# Antibody substitutions against a TIGR02450 family Trp-rich protein

The target, from Burkholderiaceae (possibly one domain of the protein): MPQDQNFVDVKKLHHSKWTAVTPIERQKHFMVVQVIVPEDGSPIRQVVIEAVLTRQQKTIEWRSLKSREHWRSGWS

The starting antibody Fv: VH: EVQLQQSGAELVRPGALVKLSCKASGFTFSTGFIHWVKQRPEQGLEWIGWILIIDDDAIYDPRFRGKASITADTSSNTAYLQLSSLTSEDAAVYYCATEDIDSSPFNMYWGQGTTLTVSA VL: DIQMTQSPSSLFASLGGKVTITCKASQDIRKNLAWFQHKPGKGPRLLIHYASTLLPGIPSRFSGSGSGRDYSFSISNLEPEDIATYYCLQLKQPFTFGGGTKLEIK

The predicted pose of the binder on its target:
Amino acid sequence: MPQDQNFVDVKKLHHSKWTAVTPIERQKHFMVVQVIVPEDGSPIRQVVIEAVLTRQQKTIEWRSLKSREHWRSGWS
Amino acid sequence: EVQLQQSGAELVRPGALVKLSCKASGFTFSTGFIHWVKQRPEQGLEWIGWILIIDDDAIYDPRFRGKASITADTSSNTAYLQLSSLTSEDAAVYYCATEDIDSSPFNMYWGQGTTLTVSA
Amino acid sequence: DIQMTQSPSSLFASLGGKVTITCKASQDIRKNLAWFQHKPGKGPRLLIHYASTLLPGIPSRFSGSGSGRDYSFSISNLEPEDIATYYCLQLKQPFTFGGGTKLEIK
């Protein structure tokens, strides 16, 4: 059943907005601030996402944004 | 057009409490930041903190923790800076500024400033 | 806590000349740095965001560069309207202004 995943368009990752379902360390609303393009030409795997309030950044697998257990698409 | 209208000048006594306001228009308040900045001629600009409106949560420079409290009221599109236990060191011009992270191109807009005088 | 060291604290320059101001961060700020102009009686004006991105309406004689911990800001073809105090601001966390550079033109 398809209902447990967010749709993620890899070509629209940059500046996409995300809400953590379970915020930690005051990190609730996020934006993708960088898409990491591999130098060897392999497909995009990772992005840098920023917690908007704290400006804390972390590198994540973009596919992890598909998890509705952890993320909602957009800011809510 | 983004506008930040700050409250008028304040003259207060040492030990008192003051609440400065910053009314915003021309952008989406709920997804914005409101910054507060202190300006004294000899010390330049000092960032006090900011509130992210959608989080209803604020971050402070450690030097202002316990001194400053930043809040917002989305029904009036107004942010507030509360300063407690006032001393002569708090006499300054206070600016609010907004950052609309949805705007393109990126920009940051400033209020006109509020002068706070603390008289002995 | 991220400290910003801005140099110099003051400058004298000639009309038509060029000045360069630097800011050094205590840690890598990944180009999360802005440059502001501040004139008496007015709120600060954002000139450059993300170390090098010039805001719309800002003359091209303003420029910024840098990465990591080391950033610079230049004004070429100086005009009388450029008399101001200039600040860098690191935007990583927590926010910190540089100490400022007061520019005067002889």

Numbering runs sequentially along each chain, and antibody residues are marked VH or VL. The target site combines strand residues Lys17, His29 and Arg55 with loop residues Arg26, Val52, Leu53 and Trp75. Initially, CDR-H2 lies over Arg26, His29 and Leu53, while VH Glu99 and Asp102 of CDR-H3 form salt bridges with target Arg55 and Lys17, respectively.

All structures and effects described here come from computer prediction, not measurement. Each variant is made from, and compared with, the best design so far.

## VH D55G and VL Q93E

What do VH D55G and VL Q93E do together? They are predicted to be neutral and are not kept. VH Gly55 loses the aspartate's hydrogen bond to target His29, and VL Glu93 only brushes target Arg55 and Gln56. New contacts may compensate: VH Leu52 meets target His29, and the VL Leu91 backbone hydrogen-bonds to target Arg55.

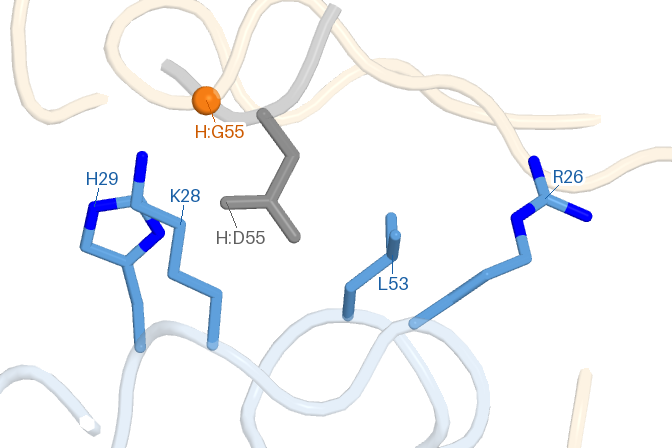
VH D55G near target Arg26, Lys28, His29 and Leu53, with the old side chain gray, the new orange and the target blue. The close-ups each come from a single predicted structure, whose polar contacts are dashed; only those that persist from model to model count as bonds in the text.

## VH D55E and A58P

How do VH D55E and A58P fare? Predicted affinity falls sharply, and both are discarded. VH Asp55 hydrogen-bonded to target His29, and the VH Ala58 backbone to target Arg26, but the variant cannot be placed reliably. Proline may distort CDR-H2, though its effect is not isolated.

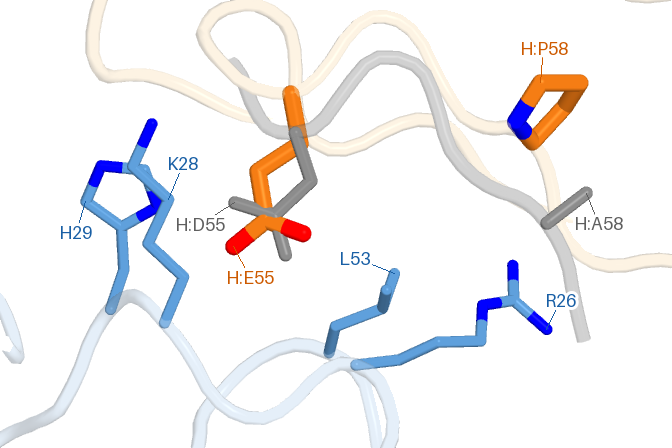
VH D55E and A58P near target Arg26, His29 and Leu53.

## VH I101L

Does VH I101L matter? Predicted affinity hardly moves, so isoleucine stays. Leucine keeps this CDR-H3 position against target Trp75 but loses target Val52, suggesting some latitude in hydrophobic shape.

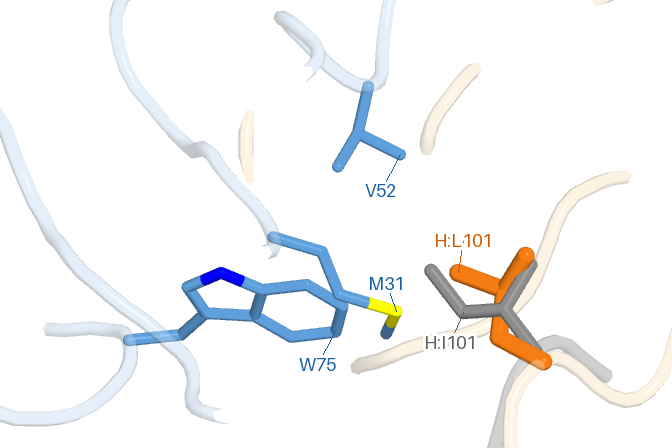
VH I101L beside target Met31, Val52 and Trp75.

## VL R30N

What follows from VL R30N? It is predicted to be neutral and is not adopted. The CDR-L1 arginine only grazed target Gln57, and asparagine makes no lasting contact, so this position appears peripheral.

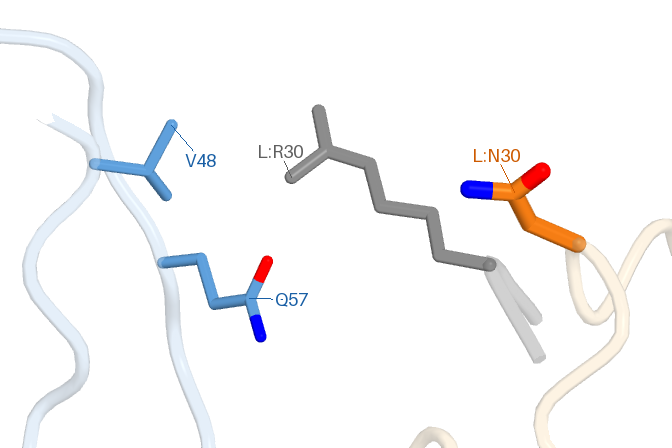
VL R30N near target Val48 and Gln57.

## VH I54V, VH A58L and VL F95H

What happens with VH I54V, VH A58L and VL F95H? The modelled interface deteriorates severely, and none is kept. Previously, VH Ile54 rested against target His29 and Trp75, VH Ala58 bonded to target Arg26, and VL Phe95 lay against target Arg55. Lost packing or crowding could be responsible, but no dependable binding geometry emerges to show which.

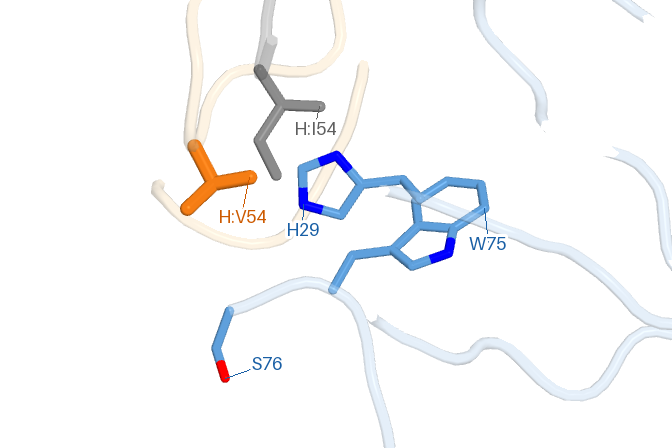
VH I54V beside target His29, Trp75 and Ser76.

## VH F33Y, I54S and I59R

How do VH F33Y, I54S and I59R affect binding? The variant is predicted to bind far more weakly and is dropped. The original residues touched target Val52, His29 and Trp75, and Leu53, respectively. Their replacements are all more polar, which may suit this largely hydrophobic patch poorly, although the modelled complex is too uncertain to tell.

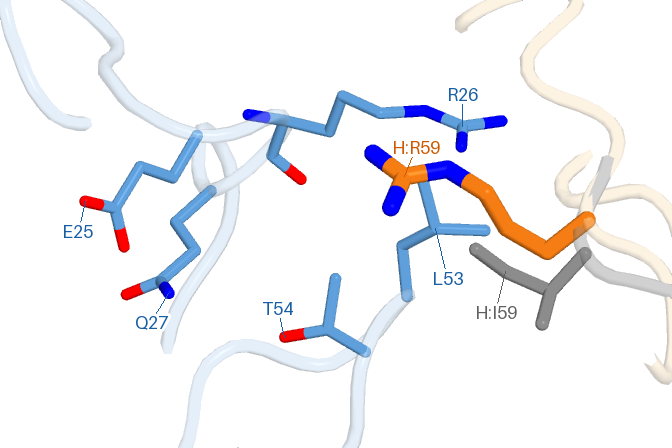
VH I59R, laid onto the earlier design's pose, near target Arg26, Leu53 and Thr54.

## VH T31E and VL L91I

What comes of VH T31E with VL L91I? Predicted affinity rises, and this becomes the best design so far. In CDR-H1, Glu31 keeps threonine's contact with target Trp75 and adds a salt bridge to target Lys17. VL residue 91 skims target Arg55 before and after. The charge pair is the likelier cause, though neither substitution is tested alone.

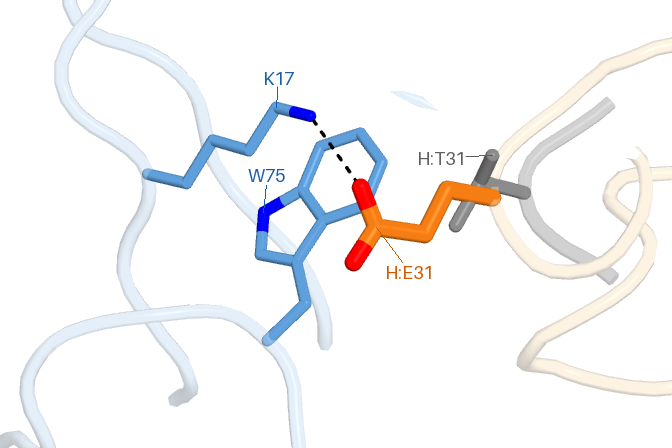
VH T31E beside target Lys17 and Trp75.

## VH E31Y and I54S

What is the effect of VH E31Y and I54S? They are predicted to be strongly deleterious and are set aside, with no trustworthy arrangement of the complex. Tyrosine cannot form the salt bridge to target Lys17, and serine offers little of isoleucine's surface to target His29 and Trp75. Either loss could matter.

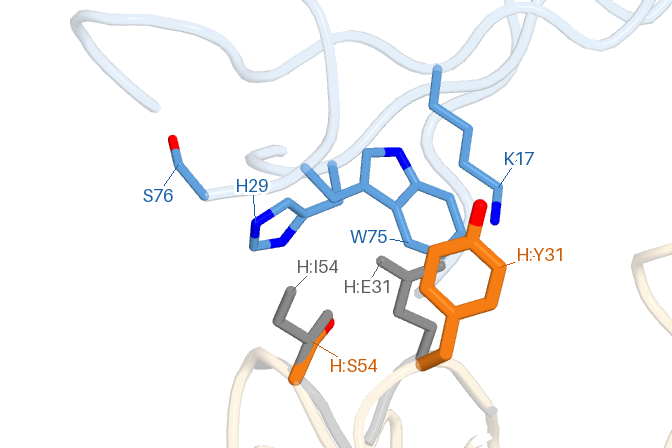
VH E31Y and I54S, laid onto the earlier design's pose, near target Lys17, His29 and Trp75.

## VH F33L, VH D55E and VL Q93V

How does combining VH F33L, VH D55E and VL Q93V turn out? The variant is predicted to bind much more tightly, and all three are carried forward. VH Leu33 retains contact with target Val52. The longer VH Glu55 lies against target His29, hydrogen-bonding to both its side chain and backbone. VL Val93 reaches target Arg55, whereas glutamine had no consistent partner.

Credit cannot be divided here, but the result suggests that proline was the problem in the earlier D55E and A58P pair.

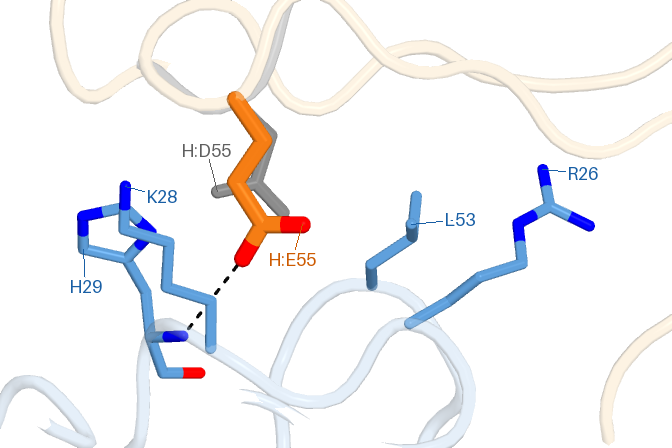
VH D55E near target Arg26, Lys28, His29 and Leu53.

## VH D102G

What does VH D102G do? Predicted binding is essentially unchanged, and aspartate remains. The salt bridge to target Lys17 gives way to a backbone hydrogen bond with target His15. That bond, or VH Glu31's pairing with the same lysine, may cushion the loss.

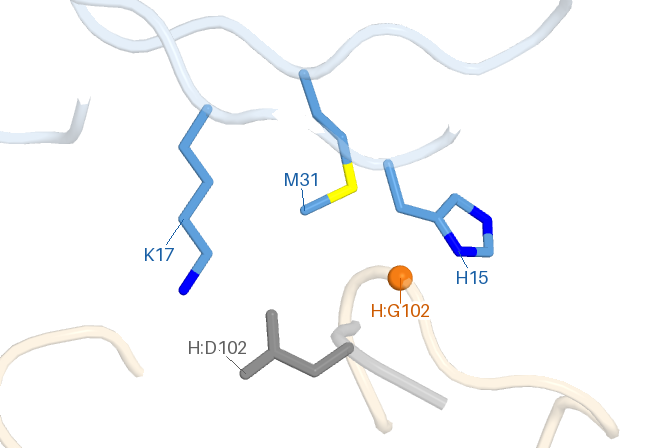
VH D102G near target His15, Lys17 and Met31.

## VH E31Q and L52D

Where do VH E31Q and L52D lead? They are predicted to diminish binding greatly and are rejected. Glutamine removes a charge facing target Lys17, while aspartate puts one where leucine met target Val52 and Leu53. Burying a carboxylate is usually costly, but without a credible modelled complex this remains an inference.

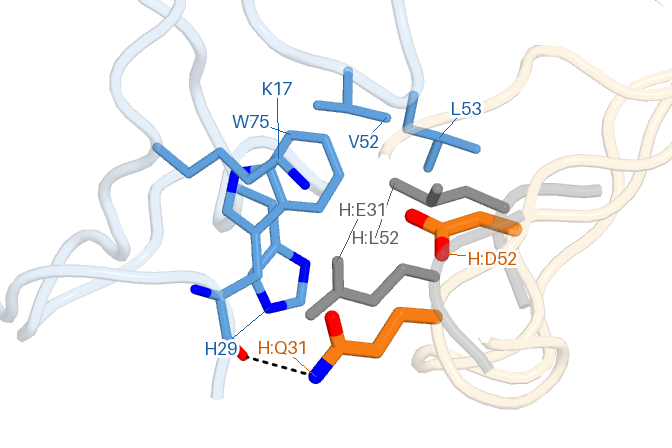
VH L52D and E31Q near target Lys17, Val52, Leu53 and Trp75.

## VH D57E and I59M

How do VH D57E and I59M perform? Predicted affinity falls, so neither is retained. VH Glu57 preserves the salt bridge to target Arg26, and VH Met59 still meets target Leu53 but loses Thr54. VH Leu33 also parts from target Val52, while VH Glu55 gains target Leu53. The longer side chains may fit less snugly.

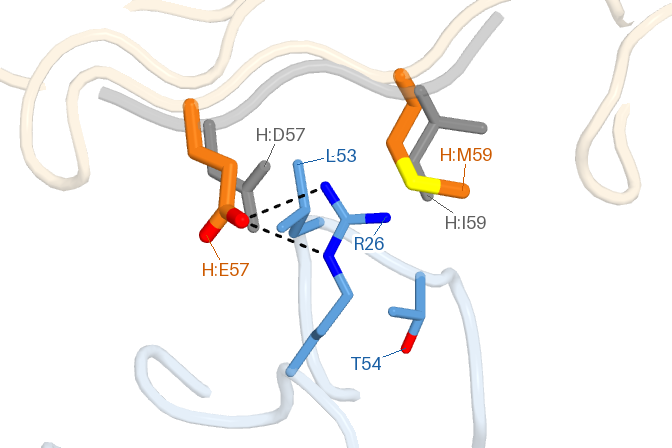
VH D57E and I59M beside target Arg26, Leu53 and Thr54.

## VH L33I, L52V and S103A

What results from VH L33I, L52V and S103A? The modelled interface deteriorates, and the set is dropped. VH residue 33 still meets target Val52, VH residue 52 still meets target Val52 and Leu53, and VH residue 103 still grazes target His15. VH Glu55 even gains target Leu53, so the contacts leave the decline unexplained.

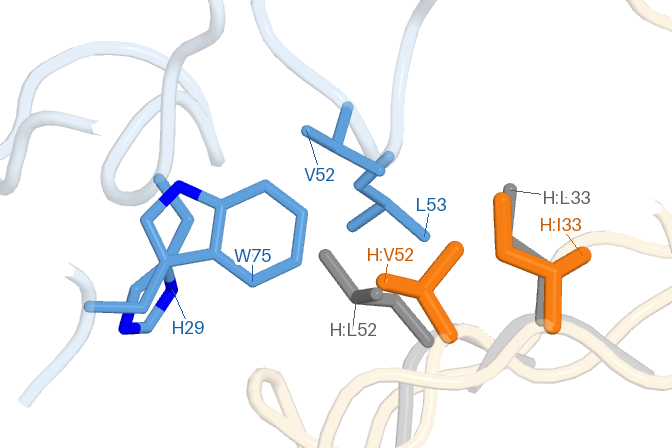
VH L52V and L33I near target Val52, Leu53 and Trp75.

## VL F95L

What difference does VL F95L make? It is predicted to boost binding and joins the best design so far. In this background, both phenylalanine and leucine touch target Arg55 only lightly. Packing of VH Leu33 against target Val52 and VL Val93 against target Arg55 is lost, so the contacts do not account for the gain.

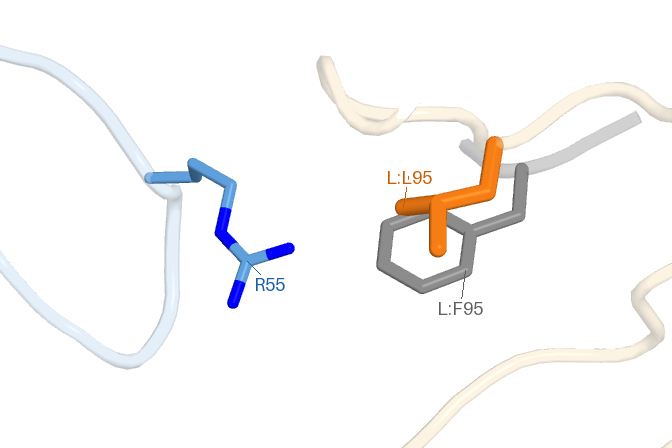
VL F95L beside target Arg55.

## VH D57W, VH I59P and VL V93G

What do VH D57W, VH I59P and VL V93G bring? Predicted affinity falls steeply, and none is kept. VH Trp57 touches target Arg26 without the salt bridge, while VH Pro59 and VL Gly93 lose contact with target Thr54. VH Trp50 gains target Val52 but loses its hydrogen bond to the target Leu53 backbone. Backbone bonds from VH Ala58 to target Arg26 and VL Ile91 to target Arg55 also vanish, suggesting a broad shift in fit.

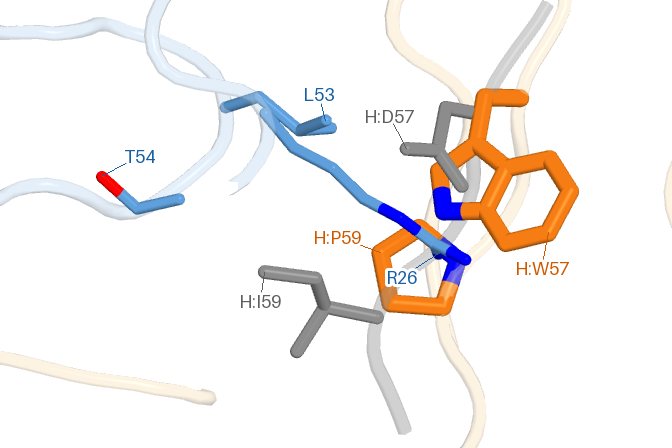
VH D57W and I59P beside target Arg26, Leu53 and Thr54.

## VH E55D

Does VH E55D change anything? The reversion is predicted to be neutral, and glutamate stays. Aspartate keeps a hydrogen bond to target His29 but loses the bond to its backbone and the packing against target His29 and Leu53. Those extra contacts seem dispensable here, so D55E may not have driven the earlier large predicted gain.

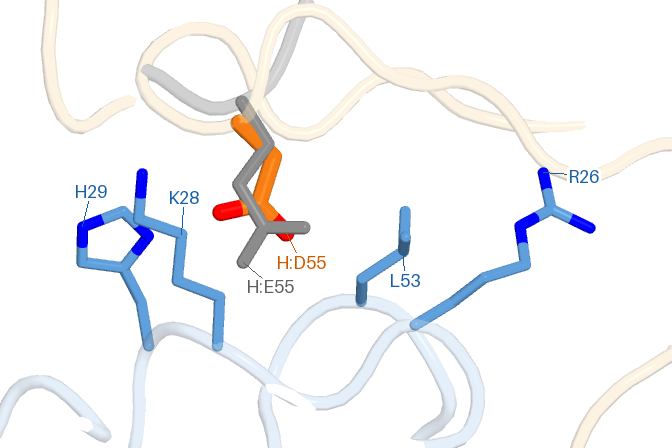
VH E55D near target Arg26, Lys28, His29 and Leu53.

## The resulting design

The overall best carries VH T31E, F33L and D55E with VL L91I, Q93V and F95L. It has a confidently modelled interface and is predicted to bind far more tightly than the starting antibody.

Its sequence: VH: EVQLQQSGAELVRPGALVKLSCKASGFTFSEGLIHWVKQRPEQGLEWIGWILIIEDDAIYDPRFRGKASITADTSSNTAYLQLSSLTSEDAAVYYCATEDIDSSPFNMYWGQGTTLTVSA VL: DIQMTQSPSSLFASLGGKVTITCKASQDIRKNLAWFQHKPGKGPRLLIHYASTLLPGIPSRFSGSGSGRDYSFSISNLEPEDIATYYCLQIKVPLTFGGGTKLEIK

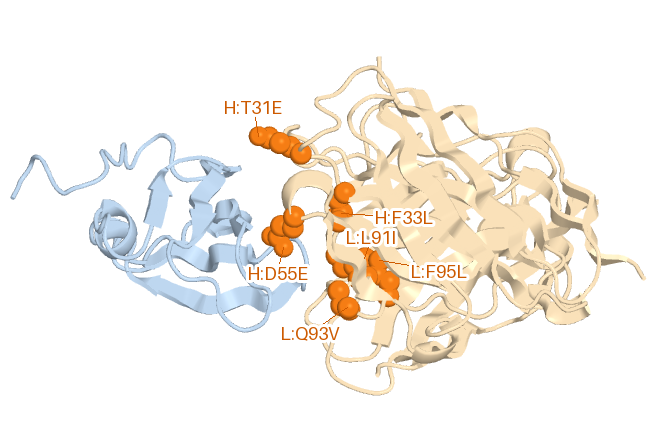
The whole final complex, target pale blue and antibody pale orange, with side chains that differ from the start as orange spheres.

## What the target wants

The predictions favor a hydrophobic center, with VH Trp50, Leu52, Ile54, Ile59 and Ile101 covering the surface around target Val52, Leu53 and Trp75. Around it, they favor acids facing the target's basic residues: VH Glu31 at Lys17, VH Asp57 at Arg26 and VH Glu99 at Arg55, though Glu99, like Trp50, is never varied. Backbone hydrogen bonds from VH Ala58 and VL Ile91 complete the interface.

Leucine is preferred to phenylalanine at VL 95. There is latitude at VH 55 (either acid), VH 101 (isoleucine or leucine), VH 102 (aspartate or glycine) and VL 30 (arginine or asparagine).

The predictions disfavor polar or smaller residues at VH 52 and 54, replacements at VH 57 to 59, especially proline, and loss of the acid at VH 31. These cautions all come from combined substitutions, so the individual costs remain uncertain.